# A helical minibinder against a DUF6036 protein

A tyrosine marks one end of the binding site on the DUF6036 domain-containing protein from Deltaproteobacteria bacterium RIFCSPLOWO2_01_FULL_45_74. The first helix of a 69-residue minibinder ran from a proline and isoleucine patch, past a central loop, to this ring. All structures and outcomes here were computed, with effects judged by comparing modelled interfaces, and nothing was measured.

Target sequence: MKQNNKIKVLTKEIVLALLPKIDHELAKQNKQIQVTLLGGVALLLQNFITRSTNDIDVFPNKDADYFEKVCRKLKIPVQIVALTSTVDSQNASVVNNYRGRFLTIDSIPAEDLIRSKLERFLKHDPDDIYAVIDHVQLPYEKFKAIVQEMLSYFIGNPRSLILSSQIVVERKYPQHLEDFKKTVKY

Starting binder: MSLEDQLYPTIYALARVAKEAKDLKLELNYNPSLSGETRANMEAAVEVLAAIIDILEERIDDLRRRIKQ

Predicted complex (target, then binder):
Amino acid sequence: MKQNNKIKVLTKEIVLALLPKIDHELAKQNKQIQVTLLGGVALLLQNFITRSTNDIDVFPNKDADYFEKVCRKLKIPVQIVALTSTVDSQNASVVNNYRGRFLTIDSIPAEDLIRSKLERFLKHDPDDIYAVIDHVQLPYEKFKAIVQEMLSYFIGNPRSLILSSQIVVERKYPQHLEDFKKTVKY
Amino acid sequence: MSLEDQLYPTIYALARVAKEAKDLKLELNYNPSLSGETRANMEAAVEVLAAIIDILEERIDDLRRRIKQ
Repeated sequence: MKQNNKIKVLTKEIVLALLPKIDHELAKQNKQIQVTLLGGVALLLQNFITRSTNDIDVFPNKDADYFEKVCRKLKIPVQIVALTSTVDSQNASVVNNYRGRFLTIDSIPAEDLIRSKLERFLKHDPDDIYAVIDHVQLPYEKFKAIVQEMLSYFIGNPRSLILSSQIVVERKYPQHLEDFKKTVKY
Repeated sequence: MSLEDQLYPTIYALARVAKEAKDLKLELNYNPSLSGETRANMEAAVEVLAAIIDILEERIDDLRRRIKQ
């Protein structure tokens, strides 16, 4: 069956097994690359979630296309993703998750993962935000500051960002919901 | 040019347009020295960039769907 050659779901254990294989392929090509992850694999590698995910999500940096080519050769599901909240030319506080001889894997940190999930706010995104908040014990004032910062550059309907953020505040900071409604506006 | 050859350049273009839109929005919010005319022109530019972002996102989705076939 054709799907026998394609990895269908990614767990943390599967990803950790794949990274040395990618590093080995890069070694054969004598090509040293660095990529920065977001999405479900970034959450898995930072221990924020335990659910599986479908793709390795990669920022479109200079090495992303090469990384995608190698992943496709190895039948590893990969997607290059651009989001306004996370296309910043600098992610100075990235988290290193893997350093092989040819492959360096970083991922965006907890607050940037929250930003990326608020920007889309689909399917698993609310639960992922809750998991990150719980894991890092994110104070309400930090979450509020994230939303206010995002509103300052948000492309699209700012009311949808406000509504999505209110859902998170109602779930994780219910004692602050009235303050949030009163003070976070577009 | 093949469908696969078009995908990454389109994603890269999206990243560049999104970065510019973000930078303009930040300047609008944090630069108090902007004249009313300059502010209006920058706001219009952001609206144009937002429309381009939508077009590029739709094209990326279309490319991915067609490559999967």

Each step mutated the reference, the best binder so far.

## The tyrosine end and the second helix

The first step combined Lys22 to Glu with Tyr30 to Lys. Lys22 had formed a salt bridge with target Asp88 and leaned on Tyr153, while Tyr30 touched target Ser152. Predicted binding was far weaker, and no reliable pose emerged. Repulsion between Glu22 and Asp88 is plausible, though either mutation could have contributed.

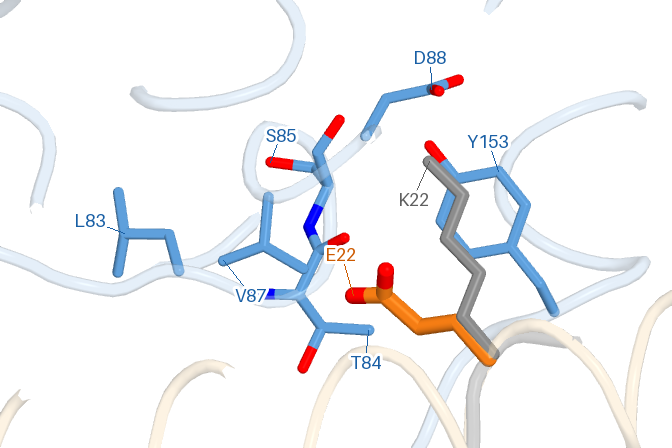
Lys22 to Glu, overlaid on the earlier pose near target Asp88 and Tyr153, with the old side chain gray, the new one orange and target residues blue. Here and below, any dashes link polar atoms that lie close in one sampled model; the text counts only contacts that most of the models share.

Arg64 to Ser removed a second-helix side chain that hydrogen-bonded to target Gln79 and the Ile80 backbone. The modelled interface deteriorated, leaving the placement uncertain. Serine was probably too short to reach that strand.

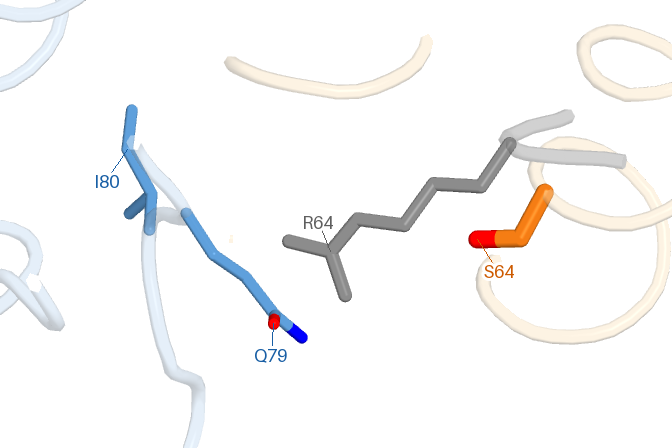
Arg64 to Ser beside target Gln79 and Ile80.

Val46 to Ile and Ala50 to Asn altered second-helix residues that only grazed target Ile155. The pair was computed to be highly unfavorable, with no dependable pose. Such faint contacts do not explain the loss, although larger side chains may have disturbed the binder's own packing.

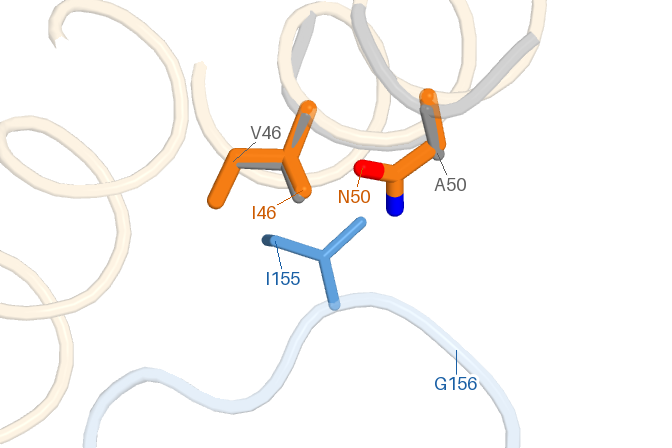
Val46 to Ile and Ala50 to Asn, overlaid on the earlier pose near target Ile155.

Next, Glu4 to Thr accompanied Lys22 to Ala. Glu4 had brushed target Arg72, and Lys22 spanned Asp88 and Tyr153. This step was expected to reduce affinity greatly, and the binder could not be placed reliably. Alanine cannot form a salt bridge, so suspicion again fell on position 22.

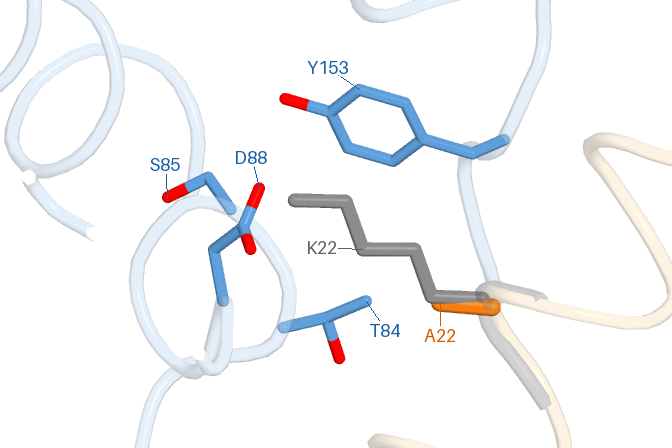
Lys22 to Ala, overlaid on the earlier pose near target Asp88 and Tyr153.

Leu26 to Phe replaced a residue resting against target Tyr153. Predicted binding became much weaker, without a trustworthy pose. Aromatic rings often pair well, but this rigid one may not have fitted the available space.

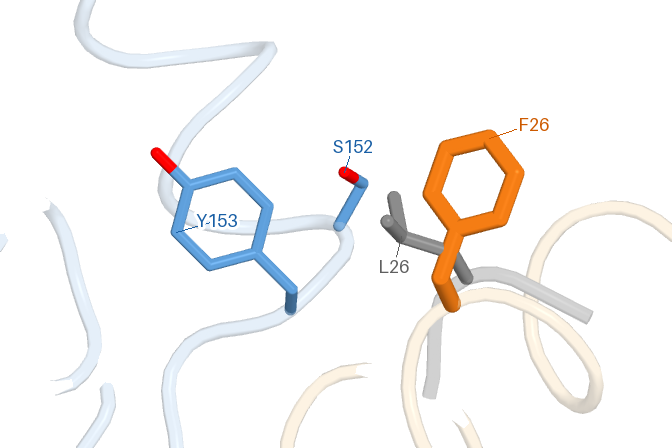
Leu26 to Phe beside target Ser152 and Tyr153.

## The proline patch and its surroundings

Tyr8 to Phe removed the hydroxyl from a ring that lay against target Pro60, Asp65 and Ile80 and hydrogen-bonded to the Asn61 backbone. The modelled interface improved, and this design became the reference. Phe8 kept the packing without the hydrogen bond, while binder Arg64 lost its bond to Gln79. The patch apparently valued the nonpolar ring more than the hydroxyl.

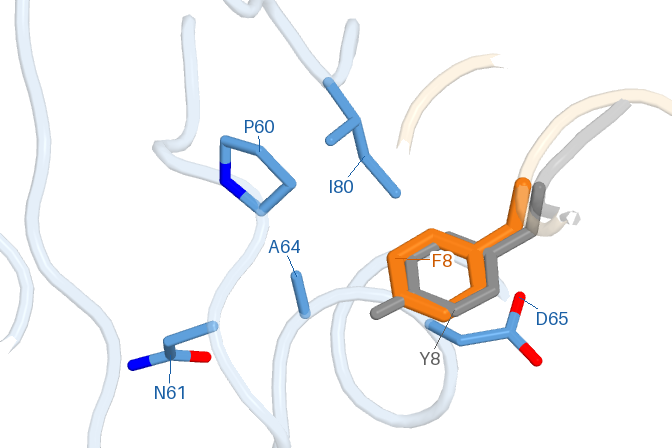
Tyr8 to Phe among target Pro60, Asn61, Asp65 and Ile80.

Phe8 to His put a smaller, polar ring into the same patch. The mutation was computed to be unfavorable. His8 hydrogen-bonded to target Asp65 and Glu68, and binder Tyr12 engaged Pro60 and Asp65. However, His8 left Pro60 and Ile80, and binder Ile11 also left Pro60. The new bonds probably did not repay the lost hydrophobic contact.

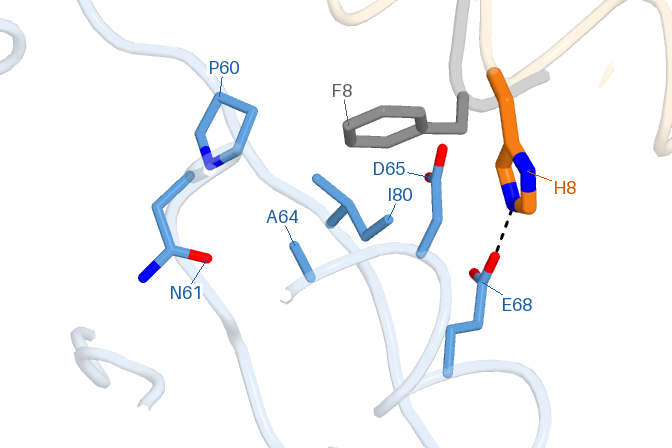
Phe8 to His near target Pro60, Asp65, Glu68 and Ile80.

Ala15 to Pro was paired with Ile53 to Thr. Ala15 had lightly touched target Pro60, Ala82 and Val87, and Ile53 had skimmed Ile155. The modelled interface deteriorated sharply, and no convincing pose remained. Proline may have kinked the first helix, or threonine weakened the binder's core.

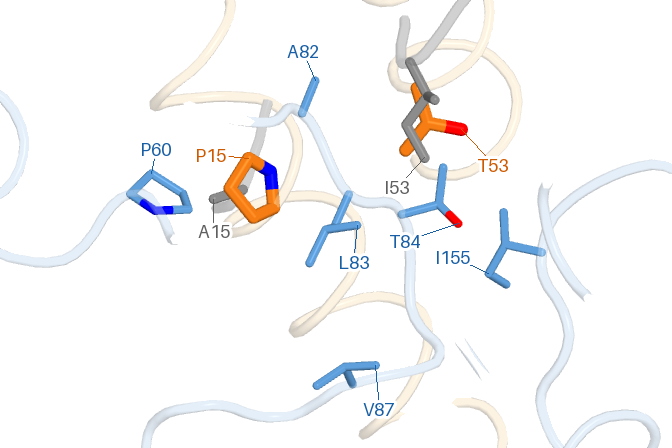
Ala15 to Pro and Ile53 to Thr near target Pro60, Ala82, Val87 and Ile155.

Arg64 to Gln changed the residue that still lay along target Gln79 and bonded to the Ile80 backbone. Predicted binding was weaker. Gln64 made no lasting contact, and binder Leu14 left Ala82, although Phe8 gained Ala64. As with serine, the result suggested that arginine's reach mattered.

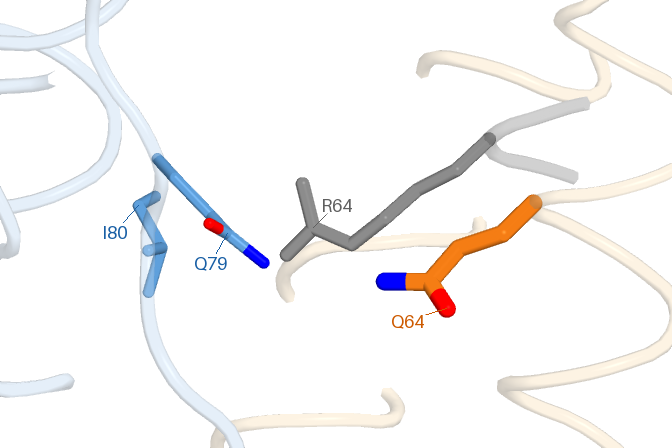
Arg64 to Gln beside target Gln79 and Ile80.

Ile11 to Leu came with Lys22 to Ile, the old residues touching target Pro60 and Ile80, and Asp88 and Tyr153, respectively. Together they were expected to reduce affinity. Leu11 kept only Ile80, and Ile22 only Tyr153, while smaller contacts shifted elsewhere. The missing salt bridge was a likely cause, though not an isolated one.

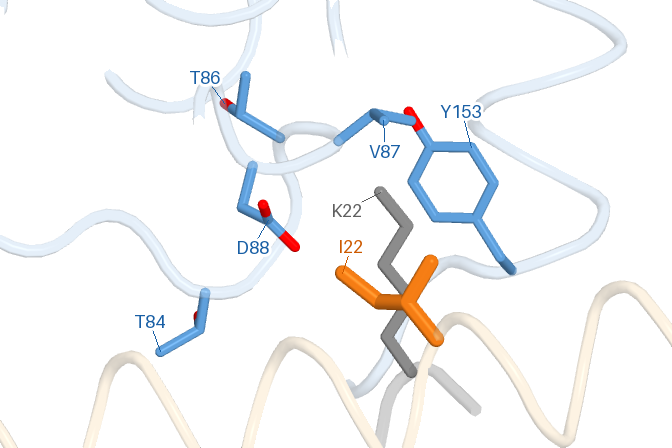
Lys22 to Ile near target Asp88 and Tyr153.

Phe8 to Lys and Lys25 to Asn altered both ends of the interface, the ring in the proline patch and a lysine touching target Tyr153, Ile155 and Tyr186. The combination was computed to be strongly unfavorable and gave no credible pose. Charge probably suited the patch poorly, and asparagine may have lacked the necessary length.

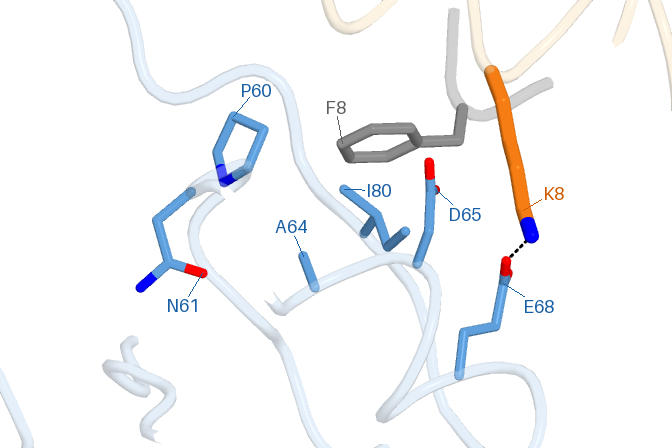
Phe8 to Lys among target Pro60, Asp65 and Ile80.

## The central loop and the flanks

Ala18 to Lys was made with Thr38 to Ile. Ala18 had scarcely reached target Thr84 and Val87, and Thr38 had no stable target contact. Predicted binding was stronger, and both mutations entered the reference. Lys18 lay along Leu83 and Thr84 and hydrogen-bonded to the Ala82 backbone. Binder Lys22 and Lys25 gained bonds to the backbones of Thr84 and Phe154, respectively. Ile38 stayed clear of the target, so better filling of the loop seemed the likelier explanation.

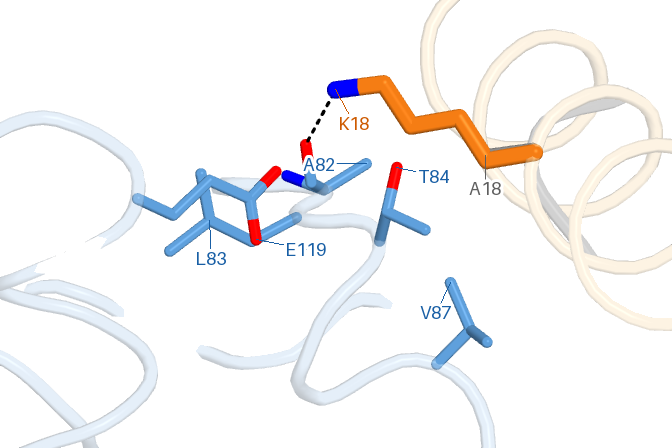
Ala18 to Lys against target Ala82, Leu83 and Thr84.

Lys18 to Leu and Tyr30 to Glu replaced that loop contact and a ring touching target Ser152. The modelled interface was essentially unchanged, and the reference stayed. Leu18 covered Ala82, Leu83, Thr84 and Val87, while Glu30 lost touch with the target. Nonpolar bulk could apparently stand in for lysine's hydrogen bond.

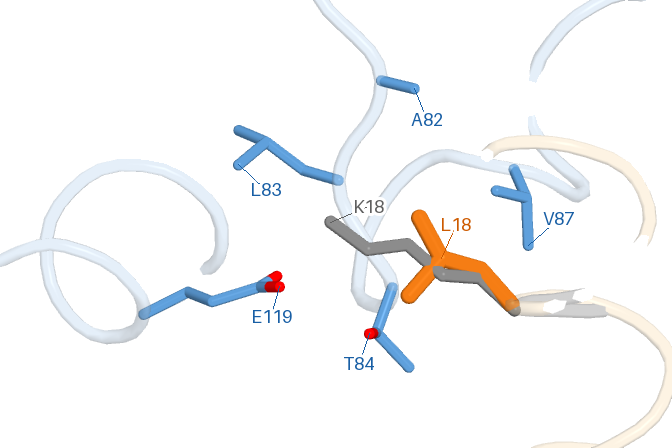
Lys18 to Leu against target Ala82, Leu83, Thr84 and Val87.

Glu4 to Asp, at a position now without a persistent contact, accompanied Ile11 to Leu, beside target Pro60 and Ile80. Expected affinity was about the same, and neither was kept. Leu11 again lost Pro60, while binder Phe8 gained Ala64. This tolerance suggested that losing Lys22 had caused the earlier decline with Leu11.

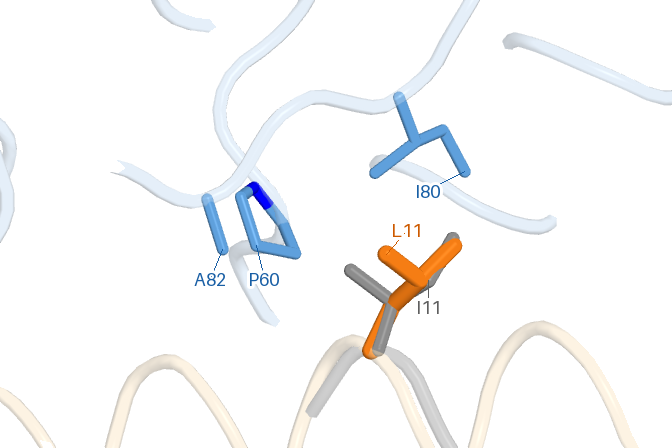
Ile11 to Leu near target Pro60 and Ile80.

Leu26 to Lys was combined with Asn29 to His. Leu26 had touched target Ser152 and Tyr153, and Asn29 had bonded to the Ser152 backbone. The pair was expected to enhance affinity and was carried forward. Lys26 kept Tyr153 and formed a salt bridge with Glu149, while His29 rested on Ser152 without the hydrogen bond. Flexible lysine may have fitted where phenylalanine had not, though the credit could not be divided between the mutations.

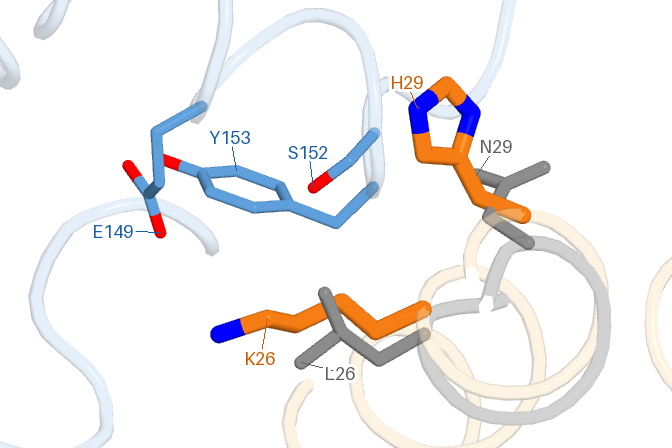
Leu26 to Lys and Asn29 to His near target Glu149, Ser152 and Tyr153.

Leu14 to Met and Lys18 to Gly changed residues touching target Ala82 and, for Lys18, also Leu83 and Thr84. Predicted binding was far weaker. Met14 spread across all of these, but Gly18 hardly met the loop, binder Lys22 lost Thr84, and Lys19 lost Val87. Despite gains elsewhere, glycine probably left a gap and loosened the helix.

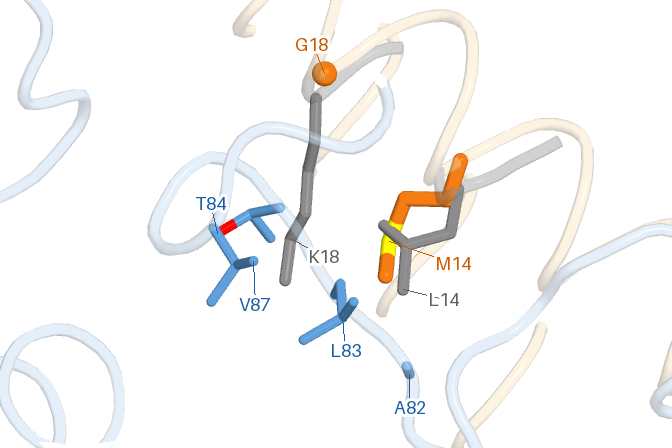
Lys18 to Gly and Leu14 to Met beside target Ala82, Leu83 and Thr84.

## What the target wants

The best design carried Phe8, Lys18, Lys26, His29 and Ile38. Its interface was confidently modelled, with predicted binding far stronger than at the start.

Final binder: MSLEDQLFPTIYALARVKKEAKDLKKELHYNPSLSGEIRANMEAAVEVLAAIIDILEERIDDLRRRIKQ

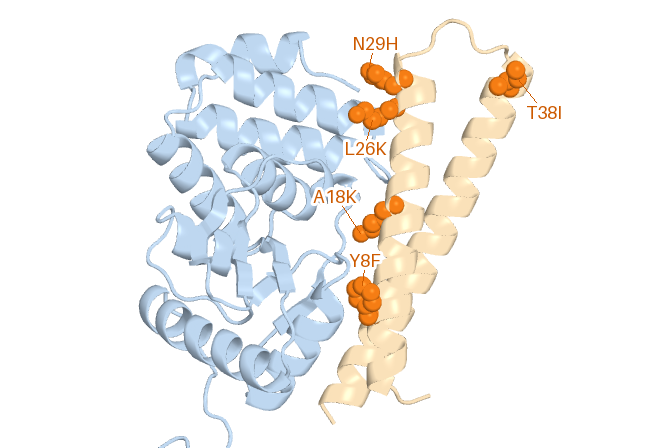
The final complex, with the target pale blue, the binder pale orange and side chains that differ from the start as orange spheres.

The predictions favored a nonpolar ring at binder position 8 and a branched hydrophobic residue at 11, covering the target's Pro60 and Ile80 patch. Position 18 suited a substantial side chain, lysine or leucine, against the central loop. Binder lysines at 19 and 22 paired with target Asp88, and those at 22, 25 and 26 surrounded Tyr153, with Lys26 also reaching Glu149. Binder Arg64 held the strand at Gln79 and Ile80.

The models argued against histidine at 8, phenylalanine at 26 and shorter residues at 64. With less certainty, because the mutations came in pairs, they also disfavored replacing Lys22, placing lysine at 8, putting proline or glycine in the first helix, and disturbing second-helix positions 46, 50 and 53.